The target is a GAF domain-containing protein from Chloroflexota.

Target sequence: MESPLDSGNPPVMLLAAFTEAFPDHVMQFLTRAPGREMWVAASYSSDEAVTLVAPEVEGRATFNLQSAKIKQTITRRPLPRWARYPVGVTMLLVQDGLDLIGLNMLVMGNEPPGPRFDYGSGMAVAALWHDLYQLDYTIDTLIDIVDRTRREYVENNE

Starting minibinder sequence: SRKEIEKYSRKNMEKIVEYLAEQLKEVFSEIFGDLITLEVDIENKKFKVKIDEEELKKLSKEEREKTEKALKALIKLIKAVKVMLEEVVEQLKE

This is the structural model for those sequences.
């Protein structure tokens, strides 16, 4: 890991990671999950799909509405565990009236790998969608969204 | 609307550039102390890396190599932020 990436400054680490993951795209959004050490950065993409990158778990997954509905990537593979919260949050927001647009997203933070990272990634992505559409939110409204996501998407076998 | 999202995106990018520039200044301070500092003038779109060359010459070979490696990495990030700033300026001219 490069010395700047070891600085303990997550926004700078995120900038470095985003530049490496999406070298042909300019970062246009940067959001921190309220109450958590999780950040997401994003740029517009030309696709009507969302590409998620999580370098800390060496993860990359692309989804659209059709694939997300059946918990798959656009390549018809099951969504990896780390991606189910961000994808599920997106699905719930779409159900509530959000227009999905194509984005390149990168999530990073100091949450330990596993459930806290996954949940925190969901919080960050929920916040990002609200910021993109200039929608107000609080930590509690995002928690409600992510808890619904856990029940209705992540842990729902139907 | 799409027009409203694009207008918001431009304002948002200006805030992101300011934020990232401040974070980069903090990282320069943490890594280099007073040896190498970053000065940023967002309004004039200038990023200046100031090096104390007398103190740099006092470093051992190992210390210089570590410093140069860190500086190279940070310069790439400065360039990324400058590209973001150039995109904001380009959009304002249209």
């Amino acid at each position: 890991m490069e010395s700047p990436l070891d600085s303990g400054n997550p926004p700078v680490m995120l900038l470095a990671a985003f530049t490496e993951a999406f070298p042909d795209h300019v970062m246009q959004f940067l959001t921190r999950a309220p109450g958590r050490e999780m950040w997401v950065a994003a740029s517009y993409s030309s696709d009507e799909a969302v590409t998620l990158v999580a370098p800390e778990v060496e993860g990359r997954a692309t989804f659209n509405l059709q694939s997300a509905k059946i918990k798959q990537t656009i390549t018809r593979r099951p969504l990896p565990r780390w991606a189910r919260y961000p994808v599920g949050v997106t699905m719930l927001l779409v159900q509530d009236g959000l227009d999905l647009i194509g984005l390149n997203m990168l999530v990073m933070g100091n949450e330990p790998p596993g459930p806290r990272f996954d949940y925190g990634s969901g919080m960050a992505v929920a916040a990002l969608w609200h910021d993109l559409y200039q929608l107000d939110y609080t930590i509690d409204t995002l928690i409600d969204i992510v808890d619904r996501t856990r029940r209705e998407y992540v842990e729902n076998n139907e | 609307s799409r027009k409203e999202i694009e207008k918001y995106s431009r304002k948002n990018m200006e805030k992101i550039v300011e934020y990232l520039a401040e974070q980069l200044k903090e990282v320069f301070s943490e890594i280099f102390g007073d040896l190498i500092t970053l000065e940023v003038d967002i309004e004039n779109k200038k990023f200046k890396v100031k090096i104390d060359e007398e103190e740099l010459k006092k470093l051992s070979k190992e210390e210089r190599e570590k410093t140069e490696k860190a500086l190279k990495a940070l310069i790439k990030l400065i360039k990324a932020v400058k590209v973001m700033l150039e995109e904001v300026v380009e959009q304002l001219k249209e």

All structures and binding outcomes here were predicted from models of the binder with its target, and none was measured.

## Variant 1

L20I+V27M changed the binder's first helix, where Leu20 rested against target Pro11, Leu15 and Leu30, and Val27 against target Asn9 and Val12. The result was a large predicted loss, so the starting design remained the incumbent. Met27 kept valine's partners, but Ile20 reached only target Leu15. Isoleucine branches closer to the backbone than leucine and may have fitted this hydrophobic patch poorly, although methionine's length could also have mattered.

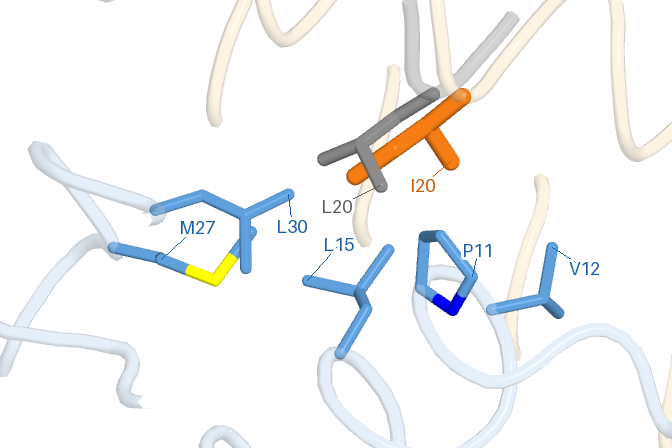
L20I near target Pro11, Leu15 and Leu30, with the old side chain gray, the new one orange and target residues blue. Dashes in these pictures mark polar contacts in a single prediction; some don't hold up in repeat predictions, and the text doesn't count them.

## Variant 2

In Y8F+E30K+A80V, the replaced residues were Tyr8, which lay against target Gln134, Glu30, which grazed target Ser7, and Ala80, which grazed target Leu15 and Thr19. Predicted binding was stronger, and this variant became the incumbent.

Phe8 touched target Asp131 as well as Gln134, Lys30 hydrogen-bonded to the target's Ser7 backbone, and Val80 made only light contact. Binder Tyr19 also gained a hydrogen bond to target Trp39. Lysine can donate a hydrogen bond to a backbone carbonyl, which glutamate ordinarily cannot, but any of the mutations could have contributed.

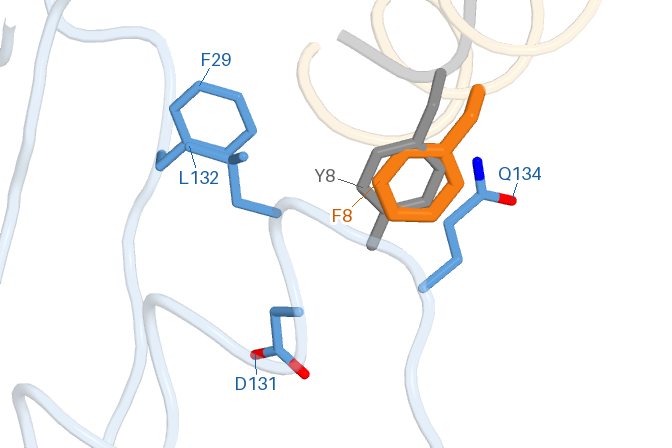
Y8F beside target Phe29, Asp131, Leu132 and Gln134.

## Variant 3

I16L+Y19F+L24Y altered the middle of the first helix. Ile16 had contacted target Phe29 and Leu30, Tyr19 target Pro11, Leu30 and Trp39, and Leu24 target Val12. This variant was expected to be a much weaker binder than the incumbent. It could not be placed reliably on the target, leaving no contacts to interpret. Phe19 lacked the hydroxyl for the Trp39 hydrogen bond and Tyr24 added bulk, but the cause remained unresolved.

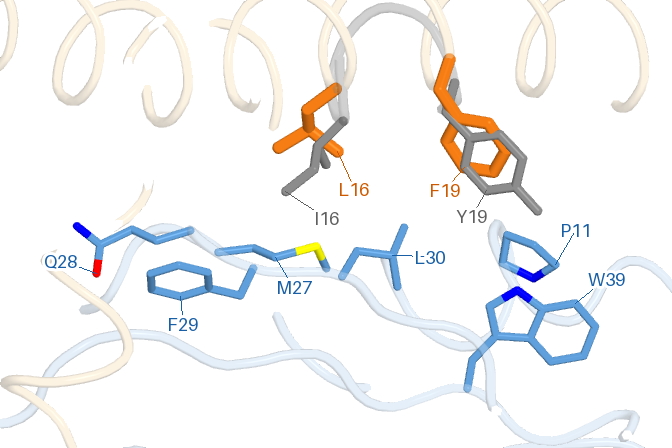
Y19F and I16L, overlaid on the earlier design's pose, near target Pro11, Phe29, Leu30 and Trp39.

## Variant 4

I5H+A73E replaced Ile5, which had no consistent target contact in the incumbent, and Ala73, which touched target Pro4 from the binder's third helix. Predicted binding was essentially unchanged, and neither mutation was kept. His5 hydrogen-bonded to target Tyr44 and touched Leu132, while Glu73 hydrogen-bonded to target Ser3. Exposed polar groups already bond with water, which may explain why the new bonds brought no net benefit.

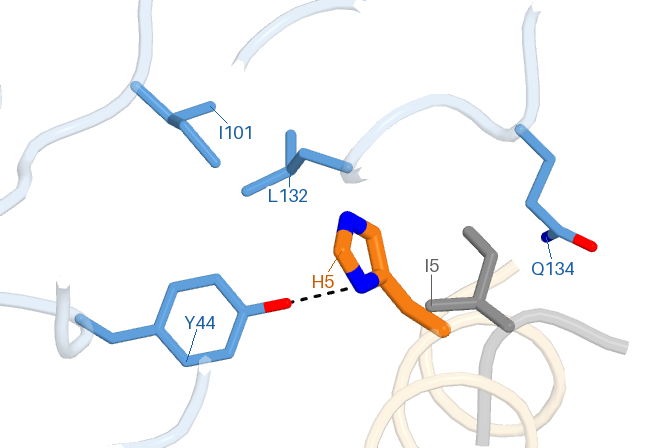
I5H near target Tyr44, Leu132 and Gln134.

## Variant 5

I5H+S9V paired the same histidine with a mutation one helical turn away. Neither Ile5 nor Ser9 had a persistent target contact in the incumbent. A predicted gain followed, and both mutations were carried forward.

His5 again hydrogen-bonded to target Tyr44, and Val9 settled against target Gln28 and Tyr44. Binder Ile16 extended its contacts to target Met27 and Gln28, though binder Tyr19 lost its Trp39 bond. Comparison with Variant 4 suggested that valine's nonpolar surface mattered, but it may have needed the histidine, and Glu73 could have masked a benefit earlier.

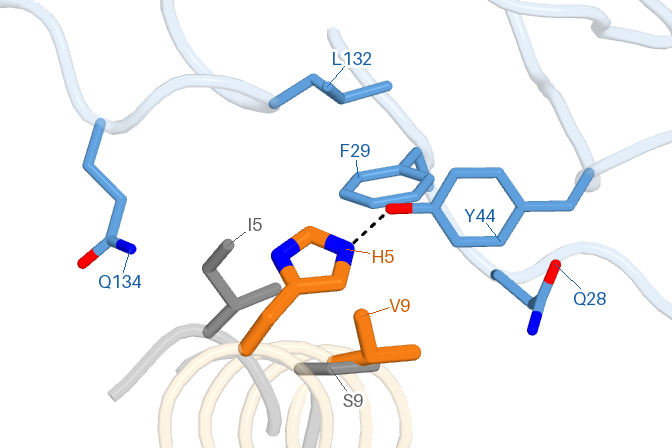
I5H and S9V by target Gln28, Phe29 and Tyr44.

## Variant 6

A73Y+L77W+V80S reshaped the third helix, where Ala73 brushed target Pro4, Leu77 sat against target Leu15 and Ala16, and Val80 met target Thr19. Predicted binding was far weaker. Tyr73 hydrogen-bonded to target Ser3, Trp77 spread across target Leu5, Val12, Met13 and Ala16, and Ser80 touched target Leu15. Despite this wider footprint, the large rings may have disturbed the fit, and serine offered less nonpolar surface.

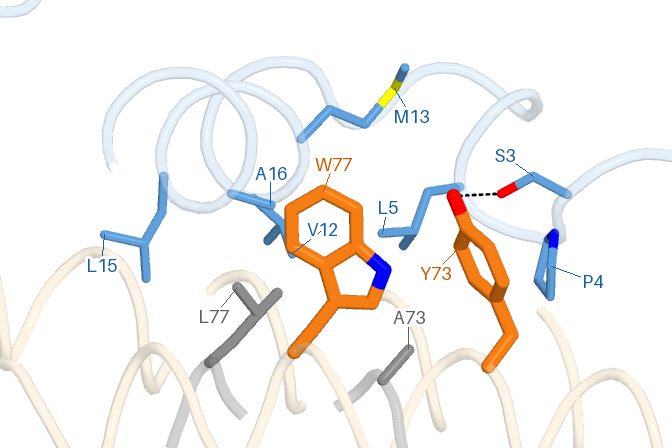
L77W and A73Y near target Ser3, Pro4, Val12 and Ala16.

## Variant 7

I31S+K48T exchanged Ile31, in faint contact with target Pro4, and Lys48, a strand residue with no regular target partner. Predicted binding held level, and the incumbent stayed. Neither new residue engaged the target, suggesting that these positions contributed little to the interface.

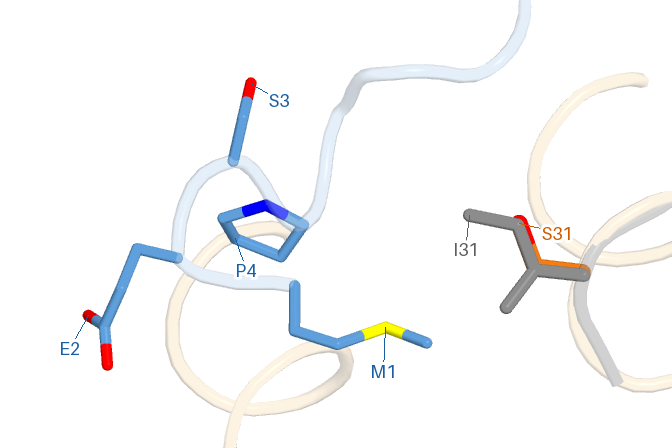
I31S near target Met1, Glu2, Ser3 and Pro4.

## Variant 8

F8R+I16V replaced Phe8, by then nestled against target Phe29, Leu132 and Gln134, and Ile16, which spanned target Met27 through Leu30. The outcome was a predicted loss. Arg8 hydrogen-bonded to the target's Leu132 backbone but left Phe29, and the shorter Val16 reached only target Phe29 and Leu30. Both mutations gave up nonpolar contact, for which the hydrogen bond apparently did not compensate.

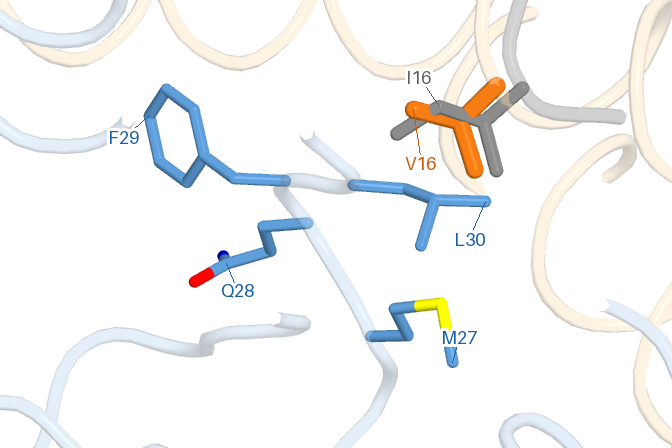
I16V beside target Met27, Gln28, Phe29 and Leu30.

## Variant 9

K25Q+A70G changed Lys25, which had no lasting target contact, and Ala70, which just reached target Pro4. No appreciable change in binding was predicted, and the pair was set aside. Gln25 stayed clear of the target and Gly70 still skimmed its Pro4, so there was probably little to lose at either position.

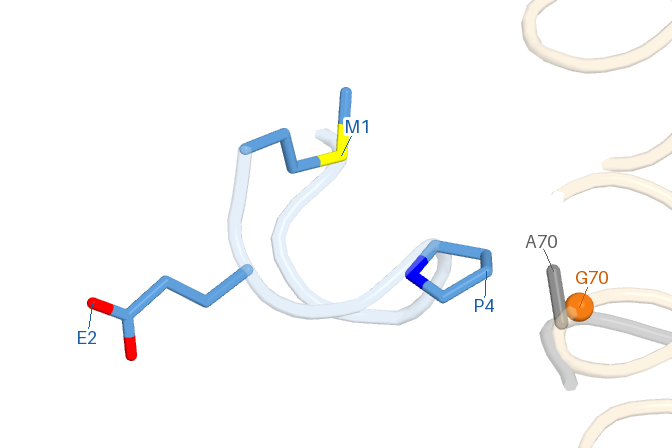
A70G near target Met1, Glu2 and Pro4.

## Variant 10

N12R+I31V substituted Asn12, which hydrogen-bonded to the backbone of target Gln28, and the peripheral Ile31 near target Pro4. Predicted binding was weaker. Arg12 formed a salt bridge with target Asp131 in place of the backbone bond, Val31 had no stable contact, and binder Ile16 lost target Met27 and Gln28. Since position 31 had tolerated serine, arginine was the likelier cause. The short asparagine may have helped hold the helix against the target strand.

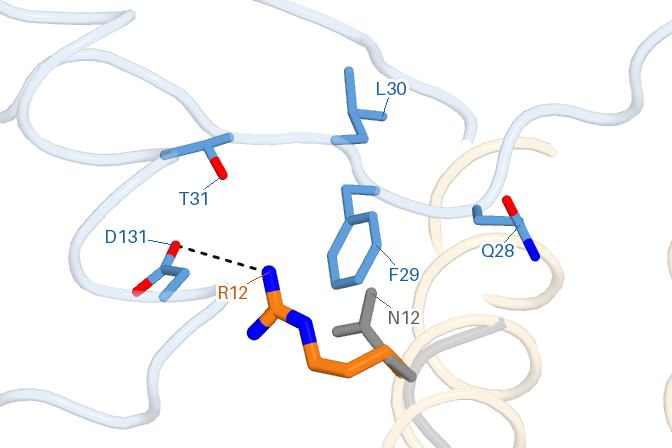
N12R near target Gln28, Phe29 and Asp131.

## Variant 11

M13Q+L24I acted on Met13, which leaned on target Gln28, and Leu24, which touched target Val12. The variant was expected to be a weaker binder. Gln13 added a hydrogen bond to the target's Met27 backbone, and Ile24 kept target Val12. However, binder Phe8 lost target Phe29, and binder Ile16 lost target Met27 and Gln28. Either mutation might have nudged the helix enough to loosen this neighboring packing.

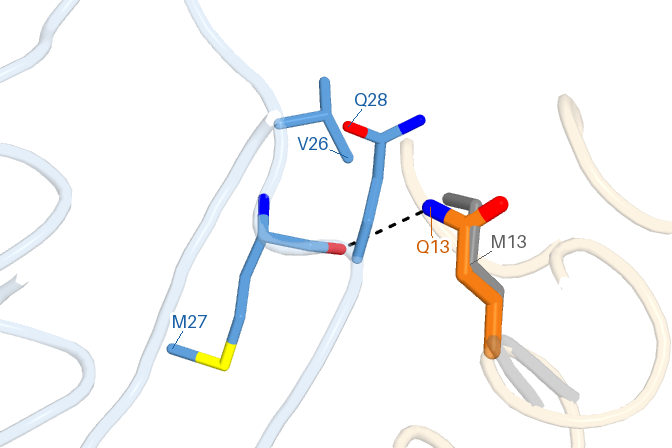
M13Q by target Val26, Met27 and Gln28.

## Variant 12

Q23I+V27Q+L77N swapped polar and nonpolar character. Gln23 had hydrogen-bonded to target Asn9 and touched Pro11, Val27 had contacted target Ser7, Asn9 and Val12, and Leu77 had covered target Leu15 and Ala16. A large predicted loss resulted.

Ile23 could not make the Asn9 bond, Gln27 moved to target Pro4, and Asn77 hydrogen-bonded to the target's Val12 backbone while losing Ala16. Polar amides probably suited the hydrophobic face of the target helix poorly, though the individual costs could not be separated.

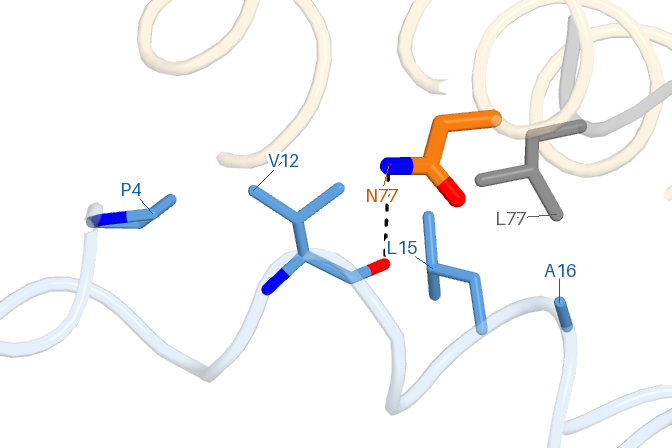
L77N near target Val12, Leu15 and Ala16.

## Variant 13

Y19I+K66L+A73R replaced Tyr19, lying against target Pro11 and Leu30, along with Lys66, which had no regular contact, and Ala73, at the edge of target Pro4. Predicted binding came out weaker. Ile19 retained only target Pro11, Leu66 stayed unengaged, and Arg73 grazed target Ser3 and Leu5. Losing the ring that bridged Pro11 and Leu30 was a plausible cause, although the other mutations may have contributed.

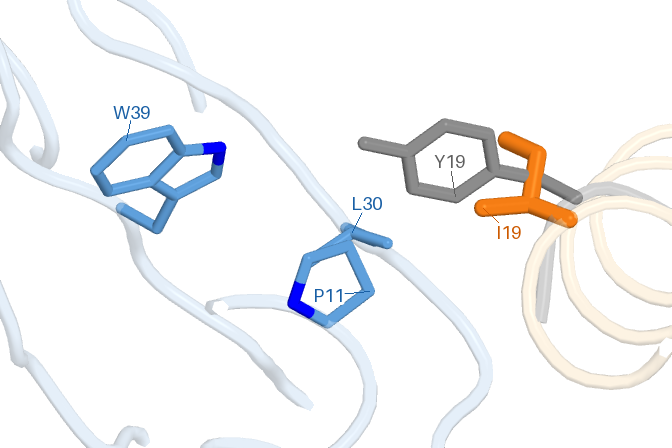
Y19I beside target Pro11, Leu30 and Trp39.

## Variant 14

I31R+A73H returned to Ile31 and Ala73, both in marginal contact with target Pro4. The variant was expected to bind about as well as the incumbent, which was retained. Arg31 found no consistent partner, while His73 rested more fully on target Pro4. Extra contact with this loop near the target's N-terminus seemed to be worth little.

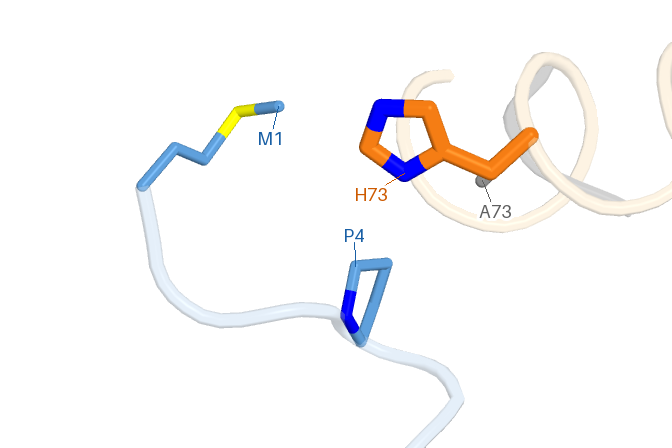
A73H near target Met1 and Pro4.

## Variant 15

T67D+A70M changed Thr67, which did not engage the target, and Ala70, which skimmed target Pro4. There was neither a predicted gain nor a loss, and the incumbent stood. Asp67 remained unengaged, whereas Met70 lay along target Met1 through Pro4. Chain ends are often mobile, which could explain why covering this one made no evident difference.

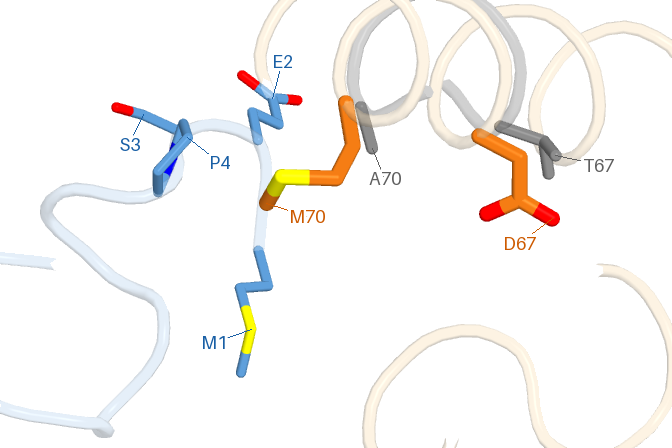
A70M and T67D near target Met1, Glu2, Ser3 and Pro4.

## Variant 16

V27F+M84I replaced Val27, set against target Ser7, Asn9 and Val12, and Met84, which reached target Val26 and Met27. This pair gave a predicted loss. Phe27 kept valine's partners and added target Leu5, but Ile84 touched only target Val26. Methionine's reach may have been missed. Alternatively, position 27 may have needed a compact residue, as the methionine and glutamine variants also hinted.

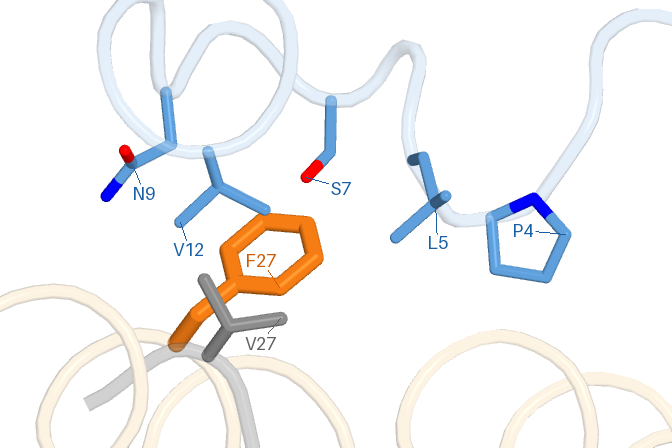
V27F near target Leu5, Ser7, Asn9 and Val12.

## Variant 17

E26D+K30L+F32L altered Glu26, lightly touching target Asn9, Lys30, hydrogen-bonded to the target's Ser7 backbone, and Phe32, which had no sustained target contact. Weaker binding was predicted. Asp26 and Leu32 were unengaged, and Leu30 of the binder only brushed target Ser7, without the hydrogen bond. This fitted a useful role for lysine, though the other mutations could have affected the binder's own fold.

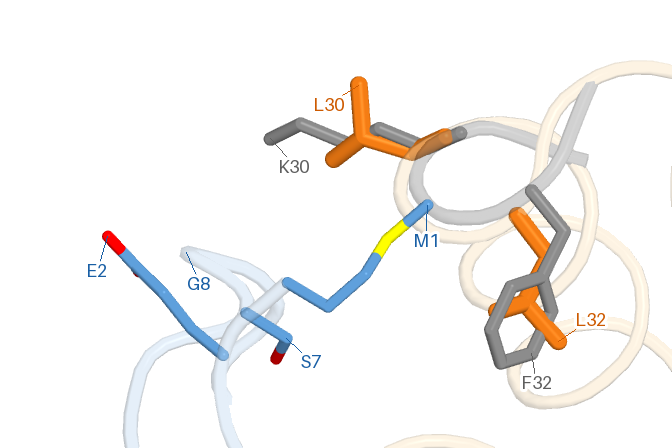
K30L and F32L near target Ser7 and Gly8.

## Variant 18

F8P+L20M+L77K changed Phe8, against target Phe29, Leu132 and Gln134, Leu20, against target Pro11 and Leu15, and Leu77, against target Leu15 and Ala16. Predicted binding fell sharply, and the incumbent stayed. No dependable bound arrangement emerged, so contacts offered no explanation. On chemical grounds, proline could have disrupted the first helix, and lysine would have brought a charge to a hydrophobic surface.

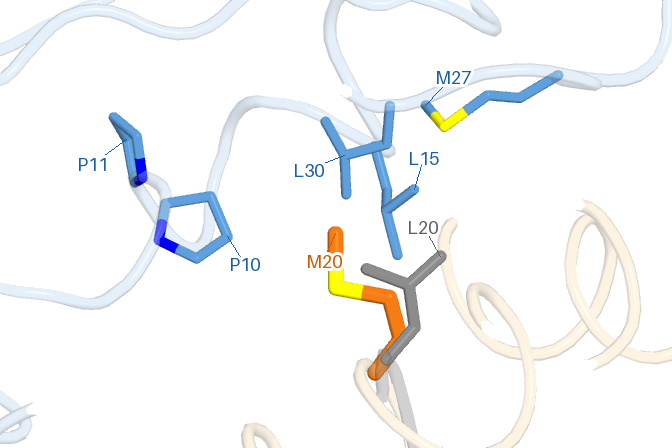
L20M near target Pro11, Leu15 and Leu30.

## What the predictions favor

The best design was Variant 5, carrying I5H+Y8F+S9V+E30K+A80V. It was expected to be a much stronger binder than the starting design, and its interface was modeled with confidence.

Final sequence: SRKEHEKFVRKNMEKIVEYLAEQLKEVFSKIFGDLITLEVDIENKKFKVKIDEEELKKLSKEEREKTEKALKALIKLIKVVKVMLEEVVEQLKE

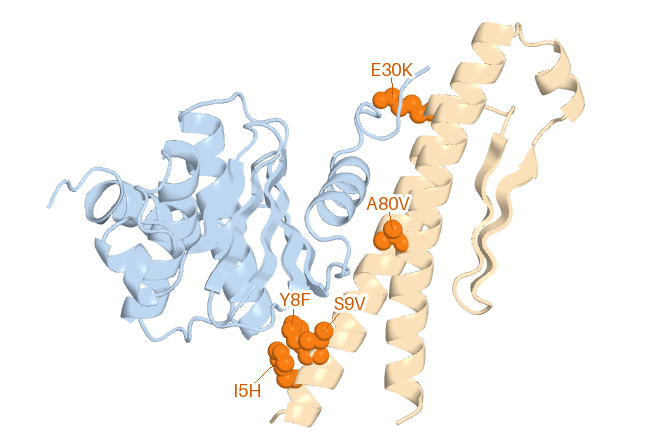
The final complex, with the target pale blue, the binder pale orange and side chains that differ from the start shown as orange spheres.

The predictions favored closely fitted nonpolar side chains on the target's helix and neighboring strand. Binder Leu20, Leu24, Val27, Leu77 and Val80 together covered target Pro11, Val12, Leu15, Ala16 and Thr19. Binder Met13, Ile16 and Met84 lay along target Val26 through Leu30, with binder Tyr19 bridging target Pro11 and Leu30. Nearer the binder's N-terminus, the preferred combination was an aromatic Phe8 by target Phe29 and Leu132, and a small hydrophobic Val9 by target Tyr44.

The favored polar contacts ran from binder His5 to target Tyr44, binder Asn12 to the target's Gln28 backbone, binder Gln23 to target Asn9, and binder Lys30 to the target's Ser7 backbone. Because mutations always came in groups, these preferences remained inferences for any single position.

The predictions argued against replacing the binder's leucines at 20, 24 and 77, even with other hydrophobic residues, and against enlarging its Val27 or shortening its Ile16. They also discouraged trading nonpolar packing for a new hydrogen bond. Added contact with the target's N-terminus from binder positions 70 and 73 brought no predicted gain.